# Designing a minibinder for the phenylalanyl-tRNA synthetase alpha chain

The target was the alpha chain, possibly a single domain of it, of *Amycolatopsis* phenylalanyl-tRNA synthetase, the enzyme that loads phenylalanine onto its tRNA. The site spanned strands, helices and loops, mixing hydrophobic side chains with polar and charged ones.

Target sequence: MSALPPVRRDLSIAVAAEDRAEDLGDRVRTALGEDADLVESVEIRHETPCAQLPQQALARLGAERHQKNLLVRLVLRPLDRTLSDAEANVLRDRAYAALHQGTEHQWSGSQPPQRKRGEAPGSRDSGFR

Starting 63-residue binder: GLDVFLEEVENMSESELRRIVSAVYDEEEREFVRGASVEELAIKVKTLLLILYGPRLRIRVEQ

This is the structural model for those sequences.
Amino acid sequence: MSALPPVRRDLSIAVAAEDRAEDLGDRVRTALGEDADLVESVEIRHETPCAQLPQQALARLGAERHQKNLLVRLVLRPLDRTLSDAEANVLRDRAYAALHQGTEHQWSGSQPPQRKRGEAPGSRDSGFR
Amino acid sequence: GLDVFLEEVENMSESELRRIVSAVYDEEEREFVRGASVEELAIKVKTLLLILYGPRLRIRVEQ
């Protein structure tokens, strides 16, 4: 077991109501590939039926009322060196992309290693109804 | 950044947490939180902040 301190990151994702919490760790590890060994645990902190979320939140998730929202905590434990906040955020964004089943991906709209230039803060999607 | 702010939510008073909830939930939707404990409110506030403001959260809260 590494003596290095863990890094924790919270996610809020939409999944099918019947989705089993037990396999979230496997999905994260599969998505993280070579970085899977950094994942000490994936913990479900809370479940909320999407029907009980405010409409603004459903829109941001791209979720349907029959789905459920999971508040998930990733515990990342580095093996041989400290994990920076930037590295942890990339891993969190990749885990989010693998787990989130809503049609709007607020955390993973950009793929981290491919597009570092030209990040404009403006949005082109604000015009949709 | 955002993760530090999310941890600070657990230090917020019930009245501050309900103020944040009121900014997001419509009056009819507030039924979902009416009987919530302070701990439940903190969880709901964290959930809402993550959903609504995610990686683009700007810290506008007074320091």
């Amino acid at each position: 077991m590494s003596a290095l301190p863990p890094v924790r990151r919270d996610l809020s994702i939409a999944v099918a109501a019947e989705d089993r919490a037990e396999d979230l760790g496997d999905r994260v590890r599969t998505a993280l590939g070579e970085d899977a060994d950094l994942v000490e645990s994936v913990e479900i902190r809370h479940e909320t039926p999407c029907a009980q979320l405010p409409q603004q939140a459903l829109a941001r998730l791209g979720a349907e009322r029959h789905q459920k929202n999971l508040l998930v905590r990733l515990v990342l434990r580095p093996l041989d060196r400290t994990l920076s906040d930037a590295e942890a955020n990339v891993l969190r964004d990749r885990a989010y992309a693998a787990l989130h089943q809503g049609t709007e991906h607020q955390w993973s709209g950009s793929q981290p290693p491919q597009r570092k230039r030209g990040e404009a803060p403006g949005s082109r999607d604000s015009g949709f109804r | 950044g955002l993760d530090v702010f999310l941890e600070e939510v657990e230090n917020m008073s019930e009245s501050e947490l309900r103020r944040i909830v009121s900014a997001v939930y419509d009056e009819e939707e507030r039924e979902f939180v009416r009987g919530a404990s302070v701990e439940e409110l903190a969880i709901k506030v964290k959930t809402l902040l993550l959903i609504l403001y995610g990686p683009r959260l700007r810290i506008r809260v007074e320091q």

Each candidate was made from the best design so far, the baseline, and compared with it. All structures, gains, losses and ties described here were computed, not measured.

## Ala36Arg/Ile59Leu

Ala36Arg/Ile59Leu scored above the starting design and became the baseline. Neither loop position 36 nor strand position 59 held a lasting target contact, before or after. Elsewhere, binder Glu10 gained a salt bridge to target Arg45, while binder Val24 and Tyr25 left target Pro54, so any benefit was probably indirect.

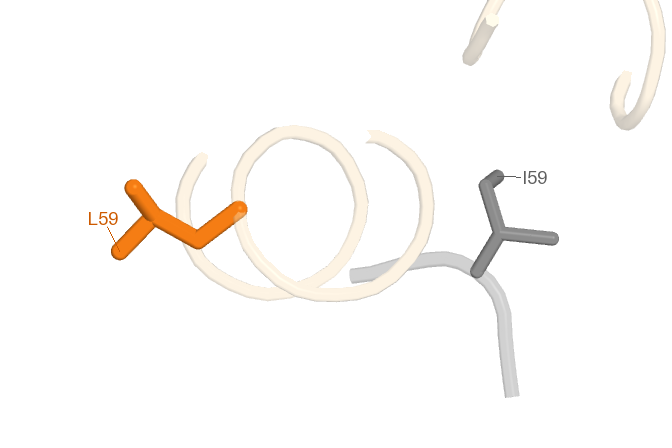
Ile59Leu, with the old binder overlaid on the new pose, the old side chain gray and the new orange; target residues, otherwise blue, are too distant to appear. Only one of the repeated predictions is pictured each time, with dashes for its possible hydrogen bonds; the discussion ignores those that don't recur across predictions.

## Ala23Val/Tyr25Phe/Leu48Val

This candidate scored about level with the baseline and was not kept. Shortening Leu48 in the binder's fourth helix removed its contact with target Pro54, perhaps offset by new packing between binder Ile51 and target Arg60. Positions 23 and 25 stayed off the interface.

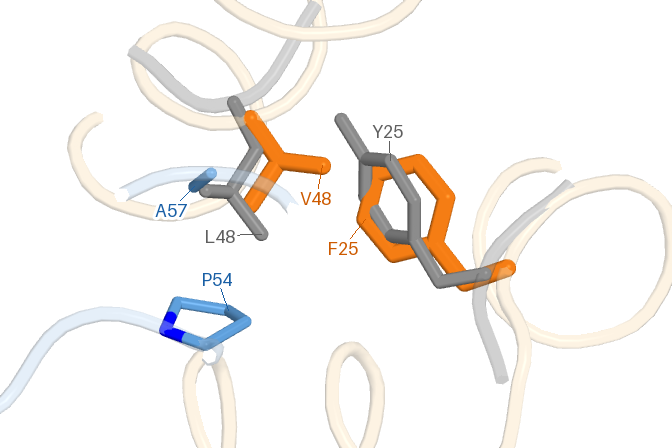
Leu48Val and Tyr25Phe with target Pro54 and Ala57.

## Glu7Lys/Glu10Ile/Leu50Phe

By the model, this combination was far less likely to bind, and it could not be placed reliably. Binder Glu10 had paired with target Arg45 and Arg73, which isoleucine cannot do. Binder Leu50 had rested against target Asp10, Ser12 and Trp107, where a ring may have been too bulky.

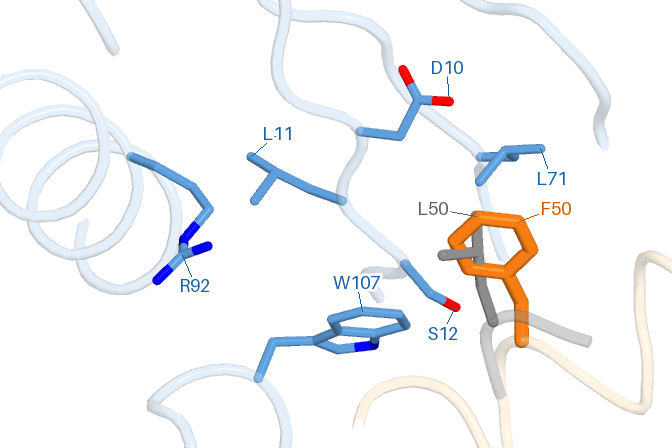
Leu50Phe with target Asp10, Ser12 and Trp107.

## Glu7Pro/Pro55Thr/Arg58Gly

These substitutions were predicted to be roughly neutral, so the baseline stood. In the loop after the binder's fourth helix, Thr55 preserved proline's packing against target Gln106 and Trp107. Gly58 gave up contact with target Trp107 and a salt bridge to Asp93, but also ended a repulsion from target Arg92. Those effects may have cancelled as the binder shifted.

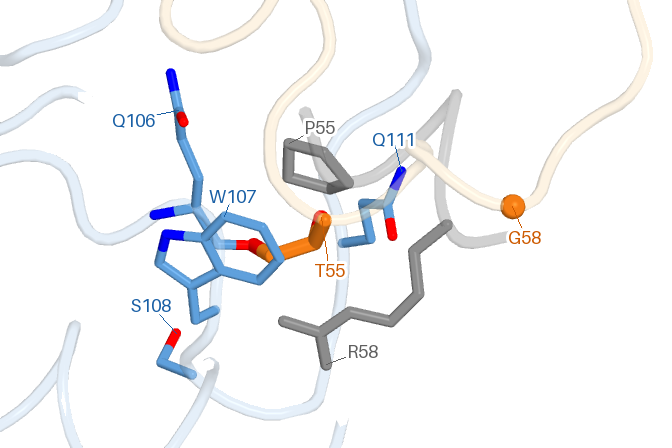
Pro55Thr and Arg58Gly near target Gln106 and Trp107, with the old binder overlaid on the new pose.

## Lys46Arg/Leu50Lys

Lys46Arg/Leu50Lys was expected to hurt badly and yielded no dependable binding geometry. Both positions lay in the fourth helix. Arginine retained the charge that binder Lys46 had used to pair with target Asp10. The likelier culprit was Lys50, which put a charge where leucine had packed against target Trp107, although neither was tested alone.

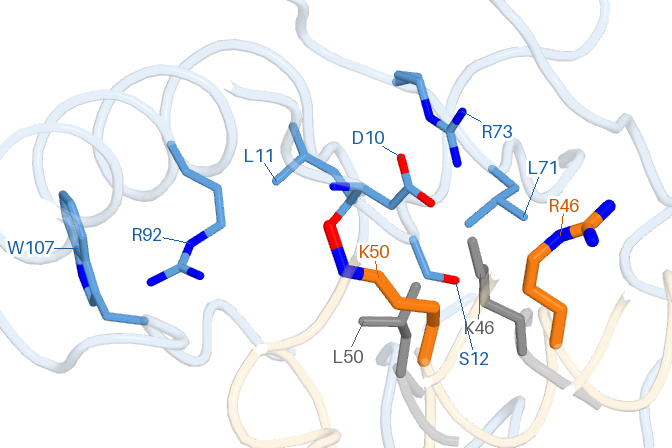
Leu50Lys and Lys46Arg with target Asp10, Arg73 and Trp107.

## Phe32Asp/Leu50Phe/Ile51Arg

This candidate scored far below the baseline, with its placement unresolved. Binder Phe32 had covered target Thr48, Gln52, Leu53 and Pro54, while binder Ile51 had met target Ser12, Ala57 and Leu61. Charging both hydrophobic positions while enlarging residue 50 plausibly spoiled the packing in several places.

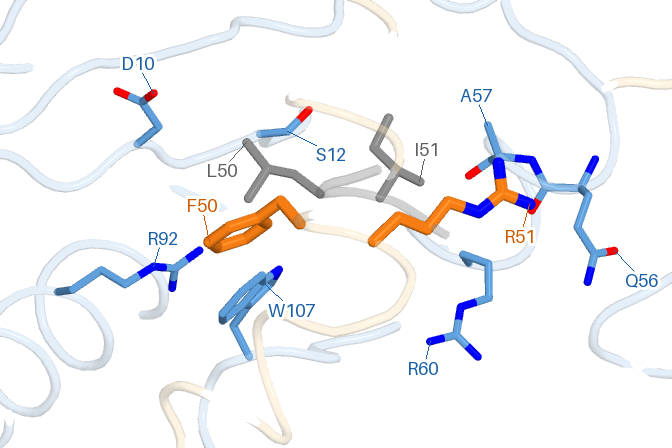
Leu50Phe and Ile51Arg, superimposed on the earlier pose, near target Ser12, Ala57 and Arg60.

## Glu7Ala/Glu28Gln/Glu29Leu

Together, these were predicted to destabilize the complex. In the binder's third helix, Gln28 kept the hydrogen bond to the target's Gln55 backbone but lost contact with Pro54, which binder Leu29 still touched. The binder also shifted, losing fourth-helix packing against target Leu71, Trp107 and Ala57, so part of the cost may have arisen there.

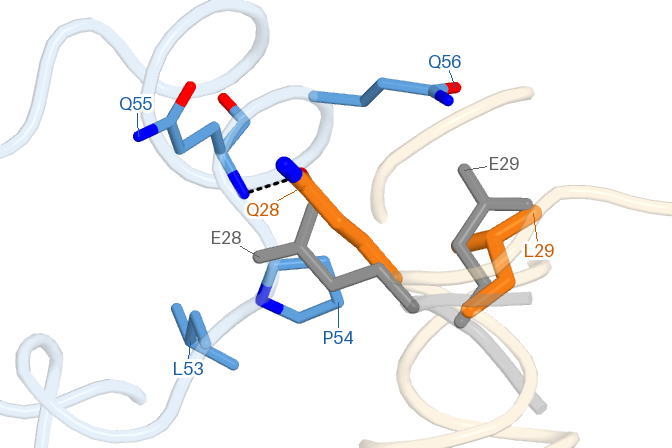
Glu28Gln and Glu29Leu with target Pro54 and Gln55.

## Leu48Trp/Leu52Tyr/Arg58Ile

The model rated this trio much less likely to bind and found no convincing arrangement. The binder's leucines had fitted against target Pro54, Gln56 and Ala57, where large aromatics may have lacked room. Ile58 also could not replace arginine's salt bridge to target Asp93.

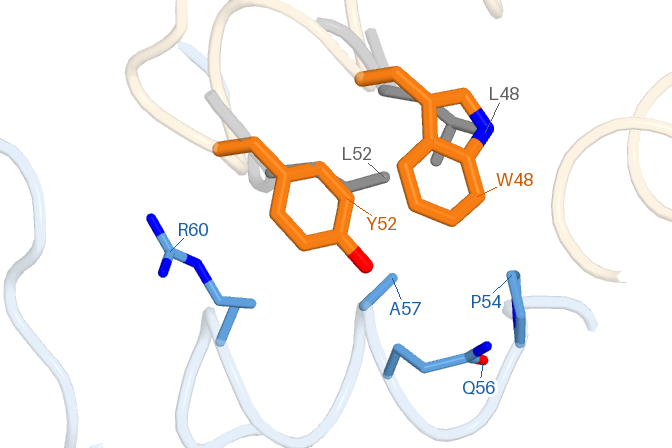
Leu52Tyr and Leu48Trp with target Pro54, Gln56, Ala57 and Arg60.

## Phe5Glu/Leu50Ile/Tyr53Phe

This set was expected to help and became the baseline. Isoleucine branches closer to the backbone than leucine, and binder Ile50 kept only target Ser12, losing Asp10 and Trp107. As the binder moved, its Ile51 reached target Leu53, and its Pro55 gained packing and a backbone hydrogen bond with target Arg92. Positions 5 and 53 made no lasting contact, so the repositioning may explain the gain.

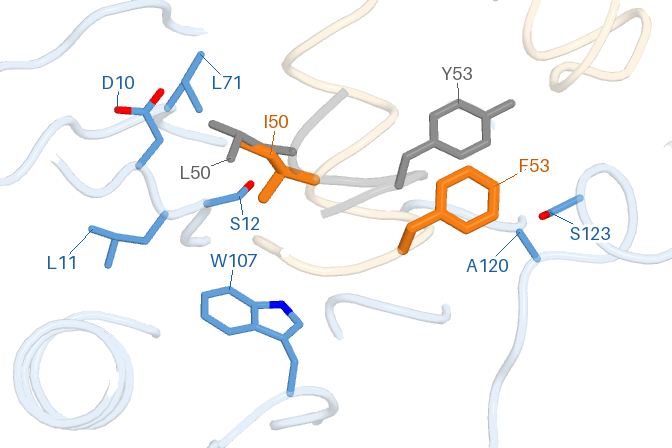
Leu50Ile and Tyr53Phe with target Asp10, Ser12 and Trp107.

## Glu7Asp/Pro55Ala/Leu57Ile

A large destabilization was predicted for this candidate. Binder Ala55 only grazed target Arg92, losing proline's hydrogen bond and packing, and binder Ile57 lost leucine's contact with target Arg9. In the first helix, Asp7 sat near the like-charged target Asp10. The binder shifted, and its Glu28 left target Pro54 and Gln55, suggesting that several small losses added up.

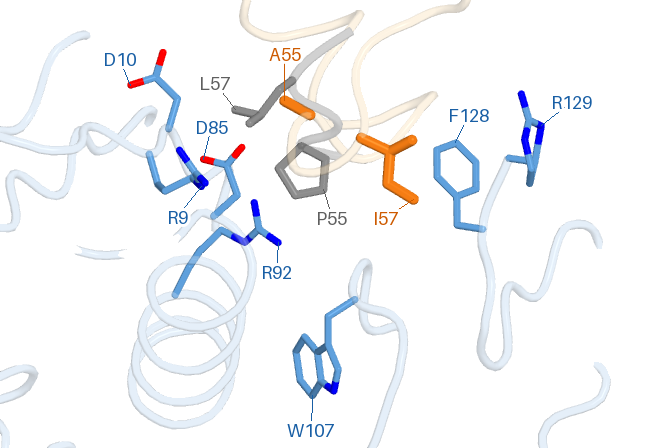
Pro55Ala and Leu57Ile with target Arg9, Arg92 and Trp107.

## Glu10Trp/Ala23Thr/Leu48Ile

These substitutions scored far below the baseline. Tryptophan erased binder Glu10's salt bridges to target Arg45 and Arg73 and formed nothing lasting in return. Binder Ile48 still met target Pro54 and position 23 remained uninvolved, making the lost charge pairing a likely cause, though the pose also changed.

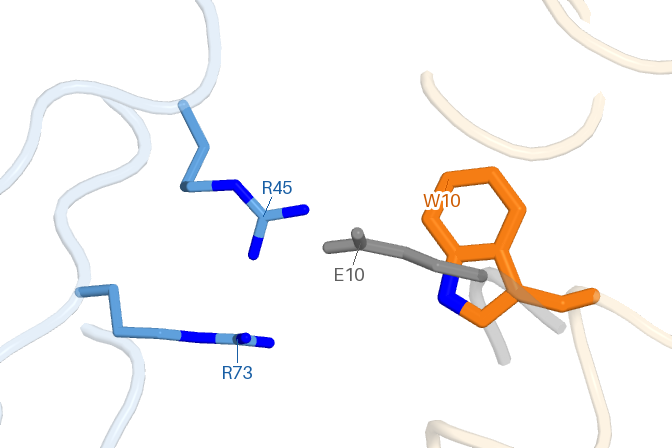
Glu10Trp with target Arg45 and Arg73.

## Val24Leu/Phe53Tyr

This pair was expected to hurt severely. Direct contacts did not explain why: binder Leu24, in the second helix, merely brushed target Gln56, and the restored Tyr53 had no steady partner. The binder did move, with its Glu29 replacing Glu28 at the target's Gln55 backbone.

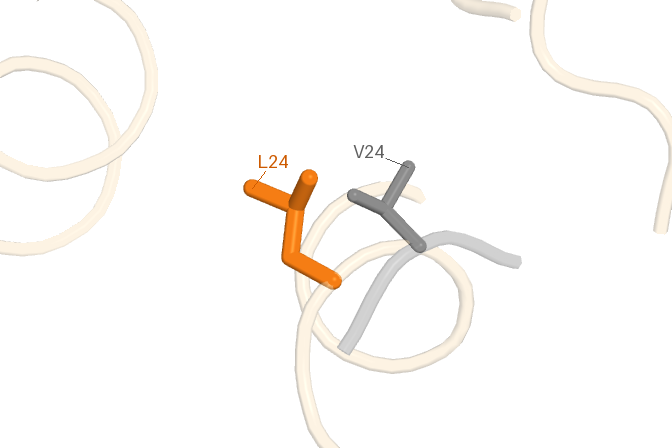
Val24Leu, with the old binder overlaid on the new pose and no target residue near enough to show.

## Phe32Tyr/Ile43Leu/Ile51Phe

By the model, binding became far less likely, and no trustworthy pose emerged. Binder Ile51 had nestled among target Leu53, Ala57 and Leu61, where a rigid ring might not fit. However, binder positions 32 and 43 had also touched the target, including Pro54 and His46 respectively, so this candidate could not settle the blame.

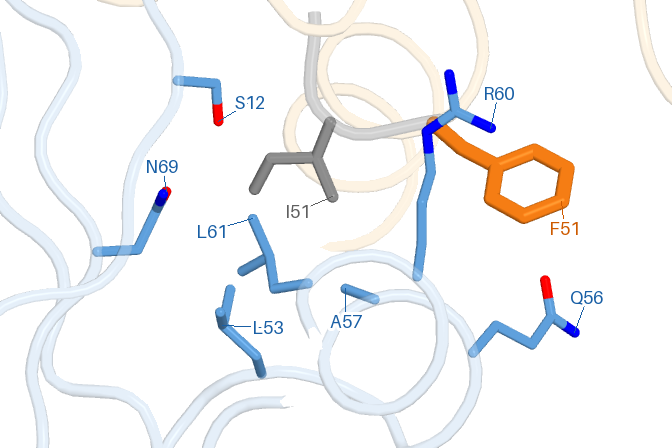
Ile51Phe with target Leu53, Ala57 and Leu61.

## Glu28Phe/Thr47Ile/Leu48Phe

This combination was predicted to destabilize the complex greatly, leaving the binder's position uncertain. Binder Glu28 and Leu48 had both touched target Pro54, while binder Thr47 had skimmed target His46, Thr48, Asn69 and Leu71. The added bulk may have crowded this surface, and a phenylalanine side chain cannot hydrogen-bond to the target's Gln55 backbone.

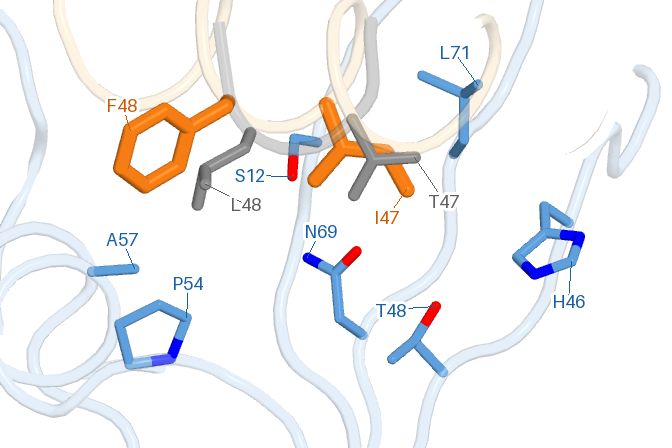
Thr47Ile and Leu48Phe with target His46, Pro54 and Leu71.

## Tyr25Phe/Phe32Tyr/Arg56Asp

Scoring above the baseline, this candidate was carried forward. Binder Tyr32 preserved the ring's packing against target Thr48, Leu53 and Pro54 and added a hydrogen bond to Thr48. In the binder's loop, Asp56 formed a salt bridge with target Arg92, where arginine had found no partner. Position 25 stayed uninvolved. Either new interaction could have outweighed the contacts lost as the binder shifted.

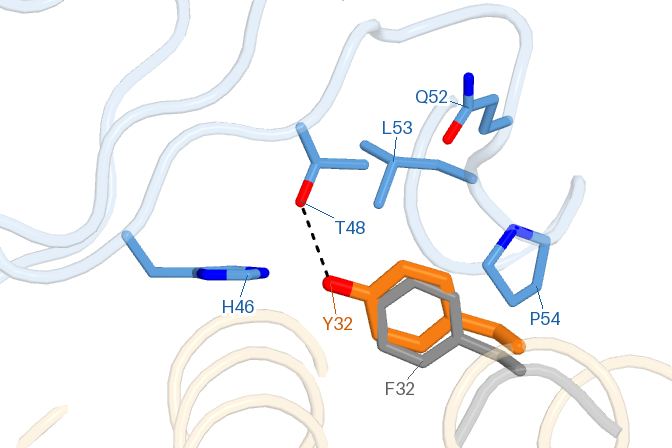
Phe32Tyr with target Thr48, Leu53 and Pro54.

## Glu29Tyr/Lys46Arg/Pro55Glu

These three were expected to hurt greatly. Binder Tyr29 traded a salt bridge to target Arg115 for a hydrogen bond to Gln56. Binder Arg46 still paired with target Asp10 but lost lysine's packing there and on Leu71. Although binder Glu55 gained contacts, including a salt bridge to target Arg92, the shifted binder lost its Tyr32 hydrogen bond. The new interactions apparently did not repay the old.

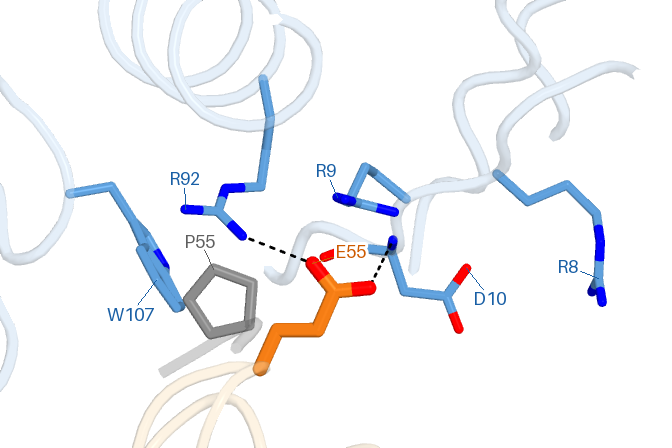
Pro55Glu with target Arg9, Asp10 and Arg92.

## Val24Asn/Phe25Leu/Leu48Phe

This candidate fell far below the baseline. Binder Phe48 kept target Pro54 and added Ala57, position 24 lost only a glancing contact with target Arg115, and position 25 remained free. The contacts offered no clear explanation, though every candidate with an aromatic at 48 had fared poorly.

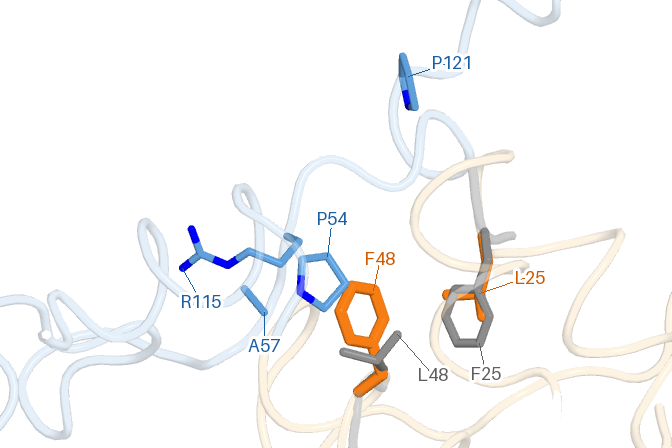
Leu48Phe and Phe25Leu with target Pro54, Ala57 and Arg115.

## Asp3Arg/Ile43Leu/Leu57Ala

This set was predicted to stabilize the complex and was kept. In the fourth helix, binder Leu43 retained target His46 but lost Leu71, while strand position 3 and loop position 57 had no lasting contacts either way. New packing elsewhere, of binder Glu28 against target Gln55 and binder Ile51 against target Ser12, may have contributed.

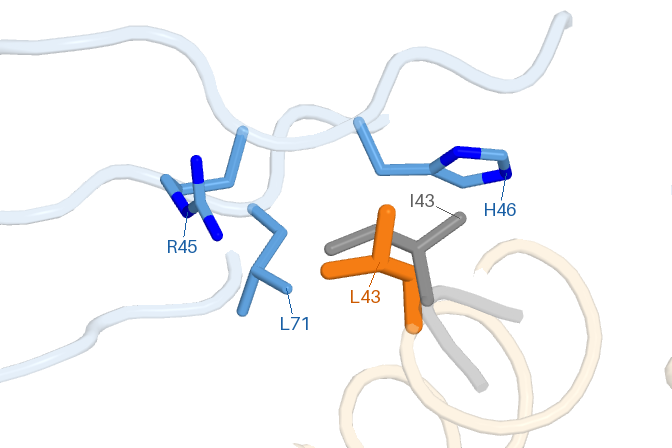
Ile43Leu with target Arg45, His46 and Leu71.

## The resulting design

That last candidate was the best overall and scored far above the start. It carried Asp3Arg/Phe5Glu/Tyr25Phe/Phe32Tyr/Ala36Arg/Ile43Leu/Leu50Ile/Tyr53Phe/Arg56Asp/Leu57Ala/Ile59Leu, and its interface was confidently predicted.

Final sequence: GLRVELEEVENMSESELRRIVSAVFDEEEREYVRGRSVEELALKVKTLLIILFGPDARLRVEQ

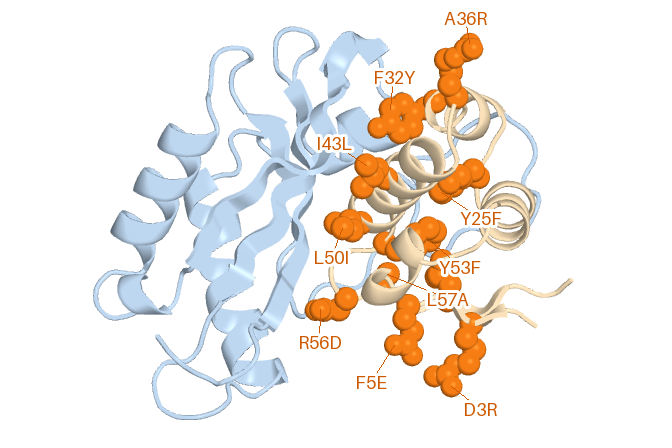
The final complex, with the target pale blue, the binder pale orange and side chains changed from the start as orange spheres.

## What this target wants from a binder

The predictions favored medium-sized aliphatic residues along the binder's fourth helix: Leu43 against target His46, Leu48 against Pro54, Ile50 against Asp10 and Ser12, Ile51 against Ser12, Ala57 and Leu61, and Leu52 against Gln56. A ring suited binder position 32, where tyrosine both covered target Pro54 and hydrogen-bonded to Thr48.

Around that core, they favored acidic binder residues facing target arginines: Glu10 with Arg45 and Arg73, Asp26 and Glu29 with Arg115, and Asp56 with Arg92. Binder Lys46 paired with target Asp10, binder Glu28 held the target's Gln55 backbone, and binder Pro55 lay against target Arg92.

Because substitutions always came in groups, each preference remains an inference. Within that limit, the predictions favored keeping those salt bridges and avoiding aromatics at binder positions 48 and 50 to 52, as well as charges at 32, 50 and 51.